Biochemist: What is the target, and where does the binder sit on it?

Structural biologist: It is the flagellar protein FliT from Betaproteobacteria, and the binder, a nanobody, is modelled against a largely helical surface. All the structures and binding effects we discuss are computed, not measured.

Biochemist: The target sequence is: MAASDFEAYSALSVCVTKMLSAAQAQDWDNMLLQAQLFAELSANLPMIQWGALTGLEQQQLAELLQKCNQDVEELEQKAVTQRGELATLLQNMHNTGKLQRAYDV

The starting nanobody, numbered sequentially rather than by an antibody scheme, is: DVQLVESGGGLVQAGGSLRLSCAASGFRGSNDYIYWGRQAPGKGREWVSGIIDDGRPLAYASSVKGRFTISRDNAKNTLYLQMNNLKPEDTALYYCAKPGGYVFFRLYWGQGTQVTVSS

In silico complex, binder last:
Amino acid sequence: MAASDFEAYSALSVCVTKMLSAAQAQDWDNMLLQAQLFAELSANLPMIQWGALTGLEQQQLAELLQKCNQDVEELEQKAVTQRGELATLLQNMHNTGKLQRAYDV
Amino acid sequence: DVQLVESGGGLVQAGGSLRLSCAASGFRGSNDYIYWGRQAPGKGREWVSGIIDDGRPLAYASSVKGRFTISRDNAKNTLYLQMNNLKPEDTALYYCAKPGGYVFFRLYWGQGTQVTVSS
């Protein structure tokens, strides 16, 4: 099992969960604090080596990514309705990897 | 633009078969993992099976093992799901999804194709 990969992605998922909880409580200061931590953790996020994962590891990681994506989508929806500047911050979280790697070009 | 377009869903009687397709377009980077998921009415999204770019299926959810087969045609950039011996509990919106590079919460997925299995 790639425990360090799971740990890194799990830590990001915890940040997103805390951001969502803060947003639901309208605690925007704490939400932004967690967004700062998310940005710091994501800067060193390892690339997933899917071919090295067992079937159980693959399933667990795919489900983690799916949950995290759902939570970020919910955060974006709440930010659009409450604060436009928060929506911009969340959009930048989505785009960080794209800008750094240029995978689509 | 990244796009995933699913097709092949429909209404089928229990015990029947369907073959789903997922046409991928708009991305040229690493295409090392893509998977089928499904979402039944009133339930969360469930991972079904994933496959890497060498065509090797990595795993199946226990609920579909032995009945479903994932495959891909890299020349056509298309993912398939052959579903045999369908059961009413397989009724769901089926979608394909691709994790986006290094940013794990960036998933590309399509609108899905509805599969409805009647008893």

How do they meet?

Structural biologist: In CDR1, binder Y33 lies against target W50 and hydrogen bonds to Q58, while binder Y35 bonds to target Q66. Framework residues R45 and Y95 also reach that glutamine, and framework W47 covers target Q59 and A62. From CDR3, F104 and F105 meet a mostly hydrophobic target patch including L12, F38, L65 and C68.

Biochemist: What does G101->K do in CDR3?

Structural biologist: Predicted binding is unchanged. The glycine only grazes target Y103, whereas the lysine rests on target M47. That contact brings no evident benefit, so the starting sequence remains the working design.

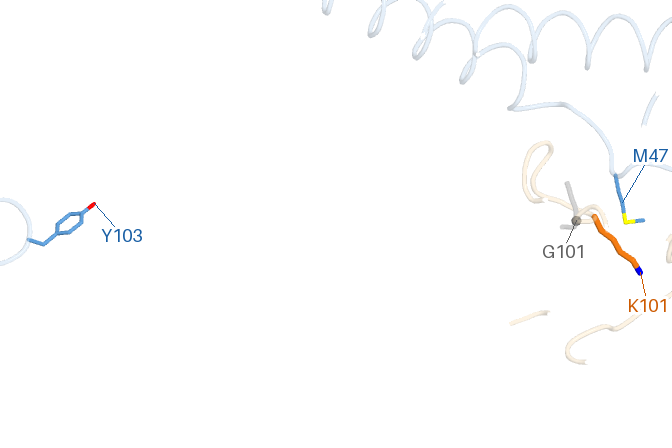
G101->K near target M47 and Y103, with the old side chain gray, the new one orange and target residues blue. Dashes in these pictures mark polar contacts in a single prediction; only those that persist from model to model count as bonds in the text.

Biochemist: And G50->W in CDR2?

Structural biologist: It is predicted to diminish binding. The glycine lightly touches target Q58, and with tryptophan the nanobody cannot be placed reliably. There is probably too little room for a large ring, and glycine stays.

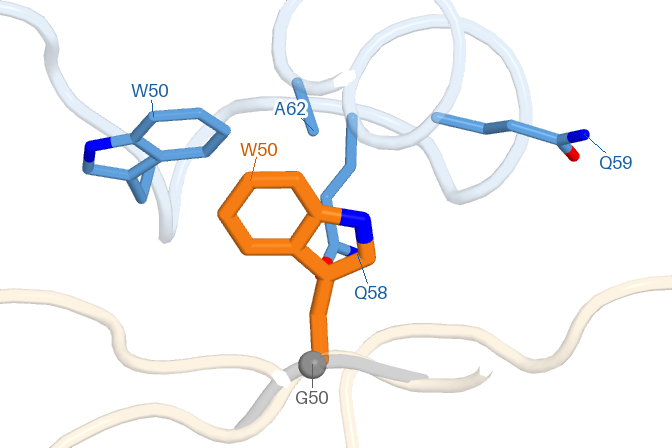
Binder G50->W laid onto the earlier pose, beside target W50, Q58, Q59 and A62.

Biochemist: How does P99->I in CDR3 fare?

Structural biologist: Predicted binding is weaker. The proline sits against target L65, but the isoleucine candidate has no dependable pose to inspect. Proline restricts the backbone and may help shape this loop, and it is retained.

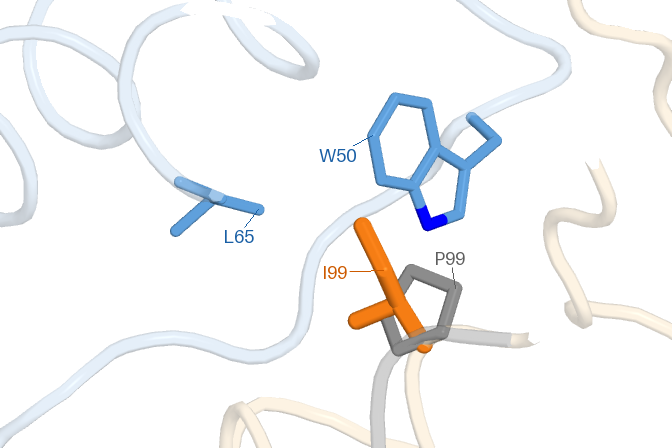
P99->I with target W50 and L65.

Biochemist: What about F104->S, also in CDR3?

Structural biologist: Predicted binding is improved, and this becomes the working design. The phenylalanine contacts target Y9, L12, L65 and C68, while the serine merely brushes target H94. Elsewhere, binder N31 gains a hydrogen bond to the backbone of target W50, binder W47 meets target E63, and the backbone of binder L107 bonds to target N69. I infer that removing the ring lets the rest of the interface settle better, so a side chain with extensive contacts can still be worth replacing.

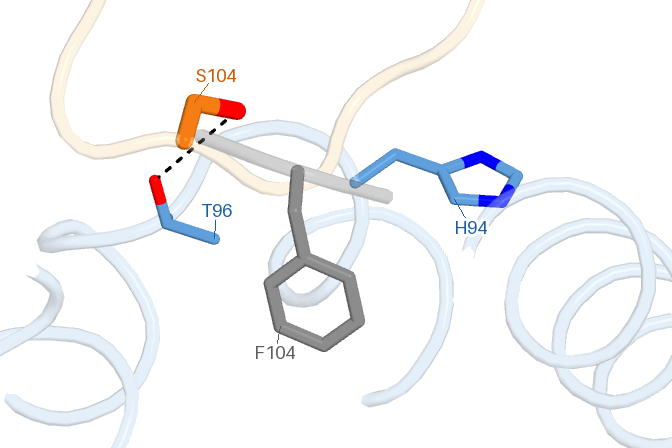
F104->S near target H94 and T96, with the old binder laid onto the new pose.

Biochemist: With that serine in place, what does Y102->W do in the same loop?

Structural biologist: It is predicted to be harmless, but no better, so tyrosine stays. Tryptophan turns glancing contacts with target Y9 and M47 into real packing on M47. Binder Y33 gains a hydrogen bond to target Q58, but binder I52 and P99 lose target W50 and L65 respectively, so the changes may cancel.

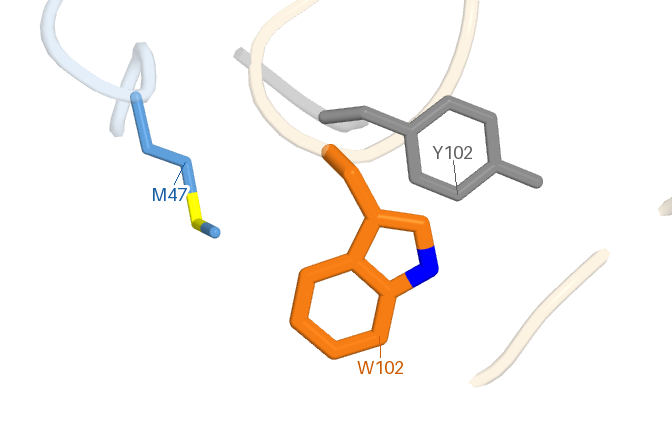
Y102->W beside target M47.

Biochemist: What happens with Y35->R/V103->N, in CDR1 and CDR3?

Structural biologist: Predicted binding is greatly reduced. In the working design, Y35 leans on target A62 and bonds to Q66, and V103 skims target L45. The candidate has no trustworthy pose and is dropped. A charge may be hard to accommodate beside A62, but either replacement could be responsible.

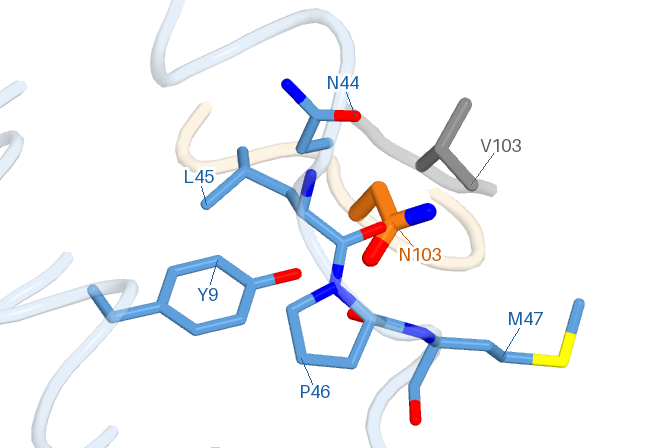
V103->N laid onto the earlier pose, near target Y9, L45, P46 and M47.

Biochemist: And G50->L/R106->E, in CDR2 and CDR3?

Structural biologist: That pair is predicted to be very harmful. Beforehand, G50 just reaches target Q58, and R106 just reaches target N69 and H94; afterwards, no convincing placement emerges. Crowding at binder position 50 would fit the tryptophan result, though the charge reversal may contribute too.

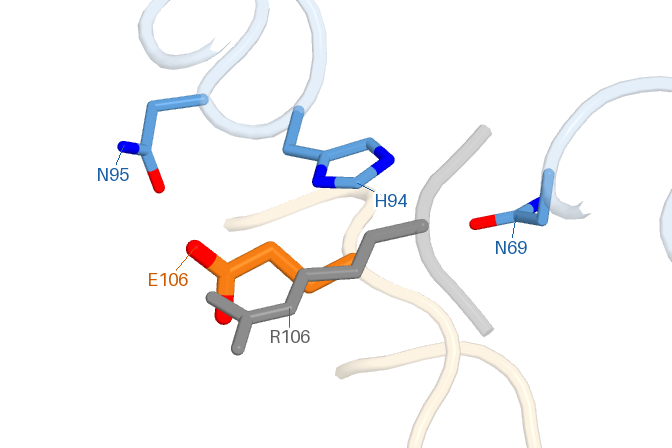
R106->E overlaid on the earlier pose, with target N69, H94 and N95.

Biochemist: How about Y33->F/I52->N, in CDR1 and CDR2?

Structural biologist: Predicted binding is reduced, so neither is kept. Phenylalanine preserves the tyrosine's packing on target W50 and Q58. Isoleucine lies against target W50 and G51, whereas asparagine only grazes G51 and Q58, and binder P99 also loses target L65. Losing a nonpolar partner for the target's tryptophan is a plausible cause, although the pair does not isolate it.

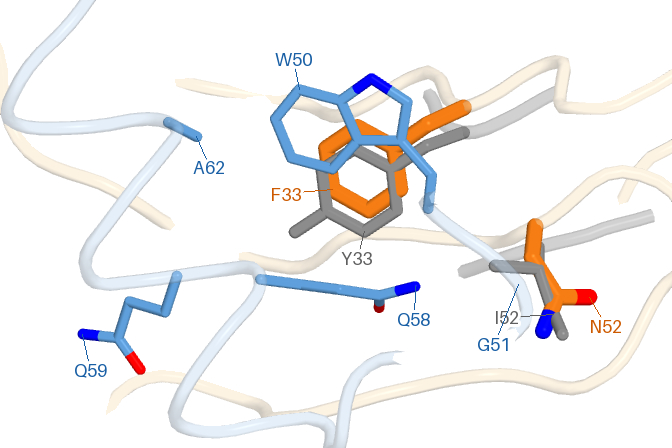
Y33->F/I52->N among target W50, G51, Q58, Q59 and A62.

Biochemist: What comes of N31->Y/Y35->Q, both in CDR1?

Structural biologist: Together they are predicted to diminish binding. N31 bonds to the backbone of target I48 and W50, while tyrosine there finds no lasting contact. Glutamine at 35 keeps the bond to target Q66 but lacks the ring's packing on A62. Either loss could matter, and the working design stands.

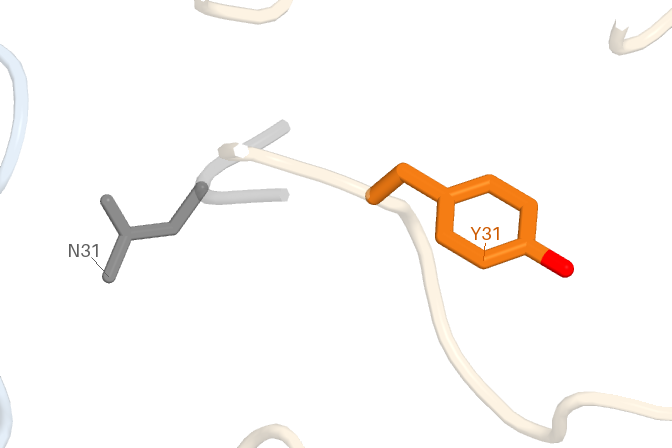
N31->Y, with the old binder laid onto the new pose and no target residue close enough to draw.

Biochemist: What about Y33->W alone?

Structural biologist: Predicted binding is much weaker. Tyrosine fits against target W50 and Q58, but the tryptophan candidate cannot be positioned with confidence. Its larger ring system may not fit that space.

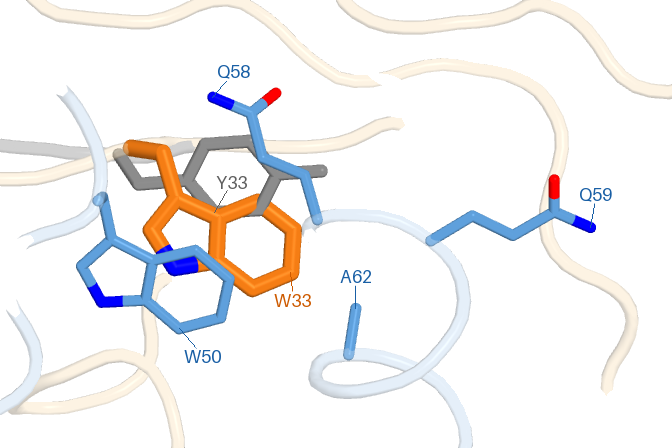
Y33->W laid onto the earlier pose, near target W50, Q58, Q59 and A62.

Biochemist: And Y33->G?

Structural biologist: Predicted binding is about the same. Glycine gives up the ring's packing and scarcely reaches target W50. The pose shifts, binder N31 and I52 lose contacts with that tryptophan, and binder W47 picks it up along with target Q58 and A62. This rearrangement may compensate, but tyrosine stays.

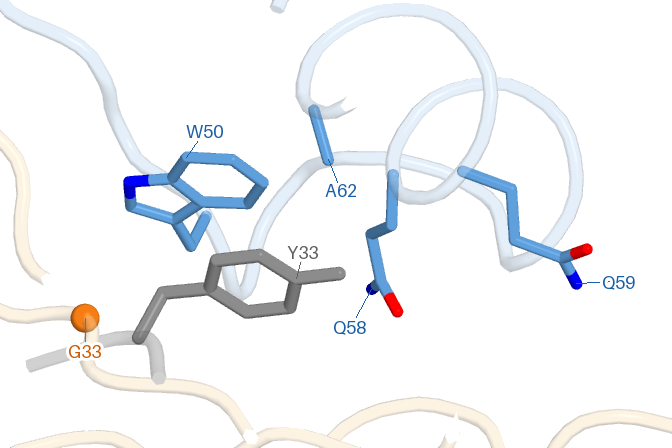
Y33->G with target W50, Q58, Q59 and A62.

Biochemist: What does I52->V do in CDR2?

Structural biologist: It is predicted to be harmless, though it is not adopted. Valine keeps target W50 while letting go of G51, and binder F105 and W109 lose target M93 and E73 respectively. A smaller nonpolar side chain seems sufficient here.

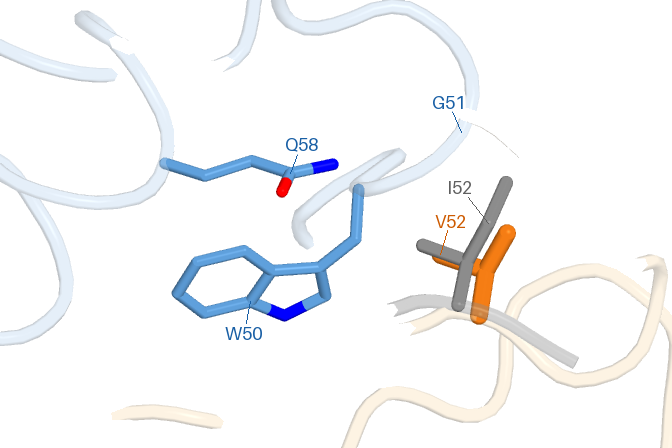
I52->V beside target W50, G51 and Q58.

Biochemist: How does P57->N/Y102->R fare, in CDR2 and CDR3?

Structural biologist: It is predicted to boost binding, and both replacements join the working design. Proline rests on target Q58, while asparagine has no stable contact. At 102, the tyrosine's faint contacts give way to packing on target M47 and a backbone-to-backbone hydrogen bond with I48. Binder Y33 and W47 gain contacts with target Q58, while binder N31, A59 and P99 give up some of theirs. Pairing with the target loop's backbone is an attractive explanation, but neither replacement is tested alone.

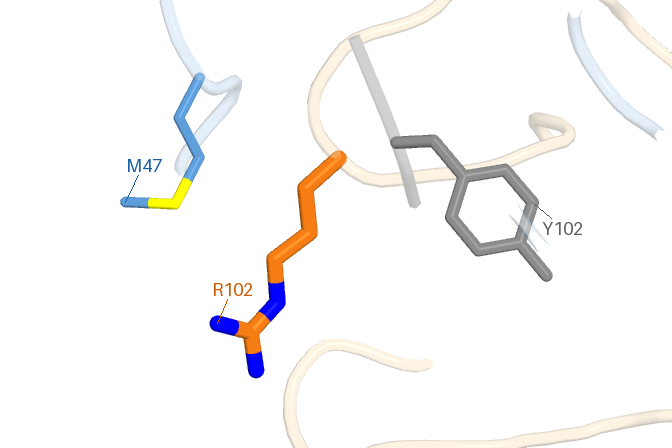
Y102->R next to target M47.

Biochemist: From there, what about A59->S/R102->K, in the same two loops?

Structural biologist: Predicted binding is unchanged, and so is the working design. Lysine keeps the M47 packing and the I48 backbone bond. Serine firms up the alanine's light contacts, resting on target G55 and bonding to Q58, but binder W47 loses target G55, Q58 and A62, perhaps offsetting that.

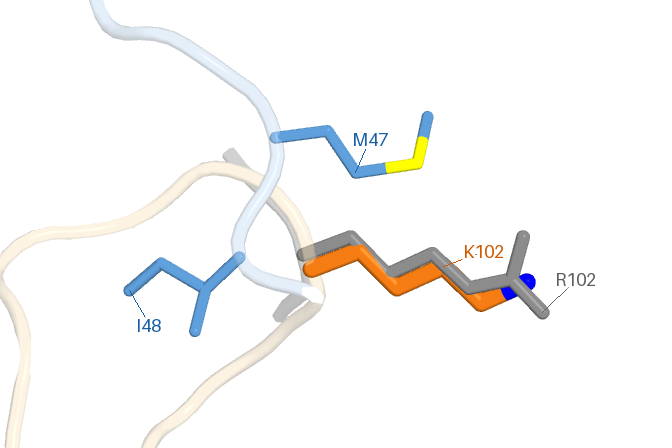
R102->K with target M47 and I48.

Biochemist: And A59->Y/P99->I, again in CDR2 and CDR3?

Structural biologist: Predicted binding is sharply reduced. A59 lies at the edge of target G55 and Q58, and P99 now sits on target W50; the candidate yields no reliable pose. P99->I is already predicted to be harmful alone in the starting design, and the tyrosine's bulk may add to that.

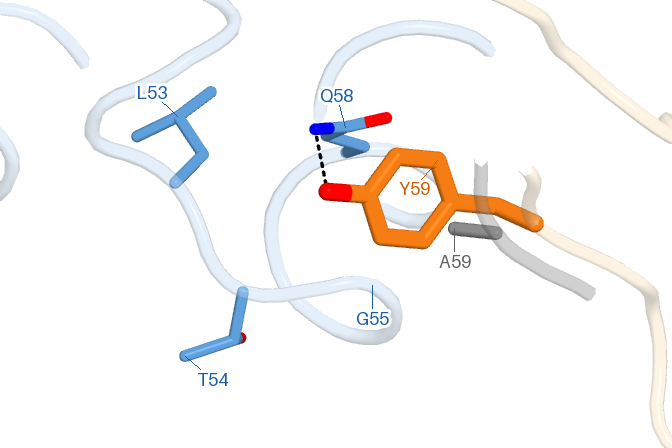
A59->Y overlaid on the earlier pose, near target L53, T54, G55 and Q58.

Biochemist: What happens with R102->P/L107->V, both in CDR3?

Structural biologist: Predicted binding holds level, and the pair is not carried forward. Proline loses the packing on target M47 yet keeps the backbone bond with I48, suggesting that a positive charge at 102 is dispensable. Valine retains the leucine's packing on target L65 and its backbone bond to N69, but no longer packs against Q66 or N69.

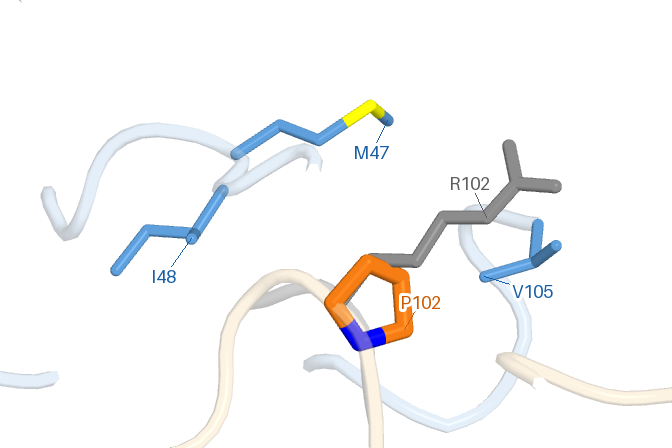
R102->P with target M47, I48 and V105.

Biochemist: What does Y108->R do in CDR3?

Structural biologist: It is predicted to be neutral, so tyrosine remains. The ring hardly reaches target K98, and arginine finds no steady partner, so this position looks peripheral. Binder N31 regains its bond to target W50, while binder W47 and I52 shed some packing.

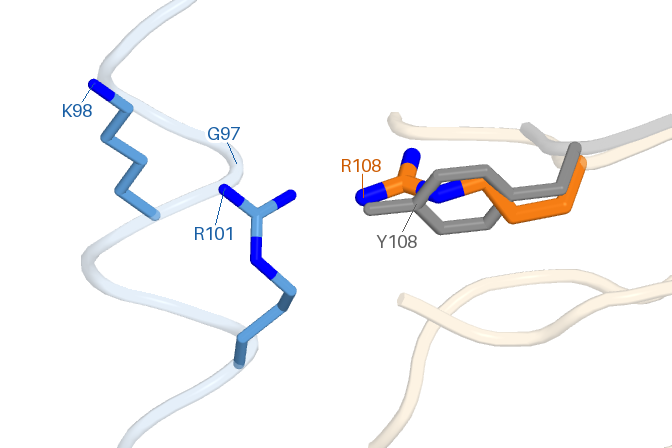
Y108->R near target G97, K98 and R101.

Biochemist: How about G26->T/Y33->F in CDR1?

Structural biologist: Predicted binding is unchanged, and neither is adopted. Position 26 has no persistent target contact either way. Phenylalanine still lies on target W50 and Q58 but cannot make the hydroxyl's bond to Q58, which therefore seems optional. That also points toward I52->N as the trouble in the earlier pair, although the background differs.

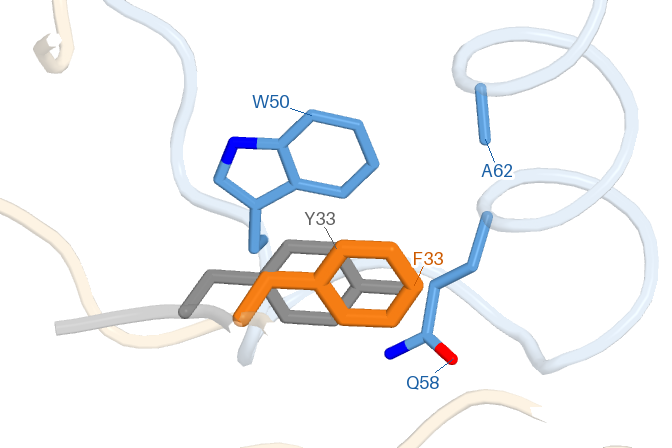
Y33->F beside target W50, Q58 and A62.

Biochemist: And R102->M/R106->E in CDR3?

Structural biologist: This candidate is predicted to be harmful. Methionine keeps target M47 but loses the backbone bond with I48. R106 by now bonds to target N69 and H94 and packs against H94 and G97, whereas glutamate makes only faint contacts, even with the positively charged target K98 and R101. Binder V103 also loses target L45 and M47. Either replacement may unsettle the loop.

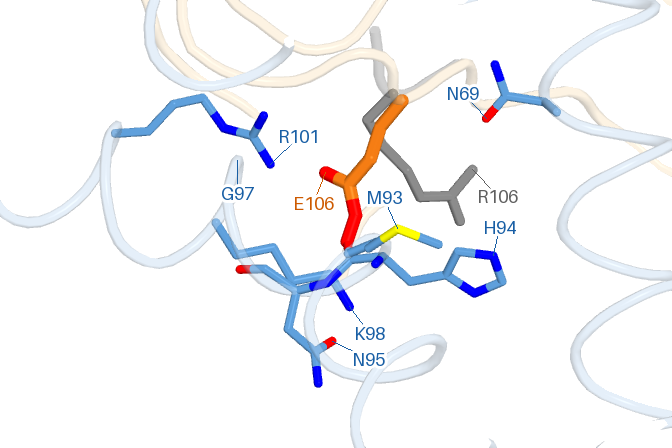
R106->E among target N69, H94, G97, K98 and R101.

Biochemist: Which design is best overall?

Structural biologist: The one carrying P57->N/Y102->R/F104->S. Its predicted binding is much stronger than the start's, and the modelled interface is moderately confident. Its sequence is: DVQLVESGGGLVQAGGSLRLSCAASGFRGSNDYIYWGRQAPGKGREWVSGIIDDGRNLAYASSVKGRFTISRDNAKNTLYLQMNNLKPEDTALYYCAKPGGRVSFRLYWGQGTQVTVSS

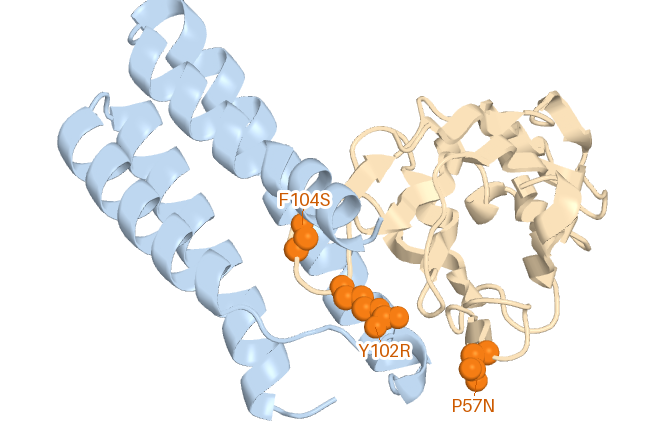
The final complex, with the target pale blue, the binder pale orange and side chains that differ from the start as orange spheres.

Biochemist: So what does this target want from a binder?

Structural biologist: The predictions favor a CDR3 that combines backbone hydrogen bonds with nonpolar packing. Binder position 102 pairs with target I48, as arginine, lysine and proline all can, and binder V103 covers target L45 and M47. Binder F105 sits on target L12, F38, C68 and V72, leucine or valine at 107 covers target L65, and both positions bond through their backbones to target N69. Serine is favored over phenylalanine at 104, and arginine at 106 reaches target N69 and H94.

Beyond that loop, the predictions favor isoleucine or valine at 52 against target W50, and keeping Y35 over target A62. Position 33 accepts tyrosine, phenylalanine or, with a shifted pose, glycine. Framework residues R45, W47, Y95 and W109 line the target helix from G55 to E73, though no candidate tests them.

They argue against bulk at binder position 50, tryptophan at 33 and isoleucine in place of P99. Asparagine at 52, glutamate at 106 and arginine or glutamine at 35 also look unfavorable, with the caution that each appears only in paired replacements.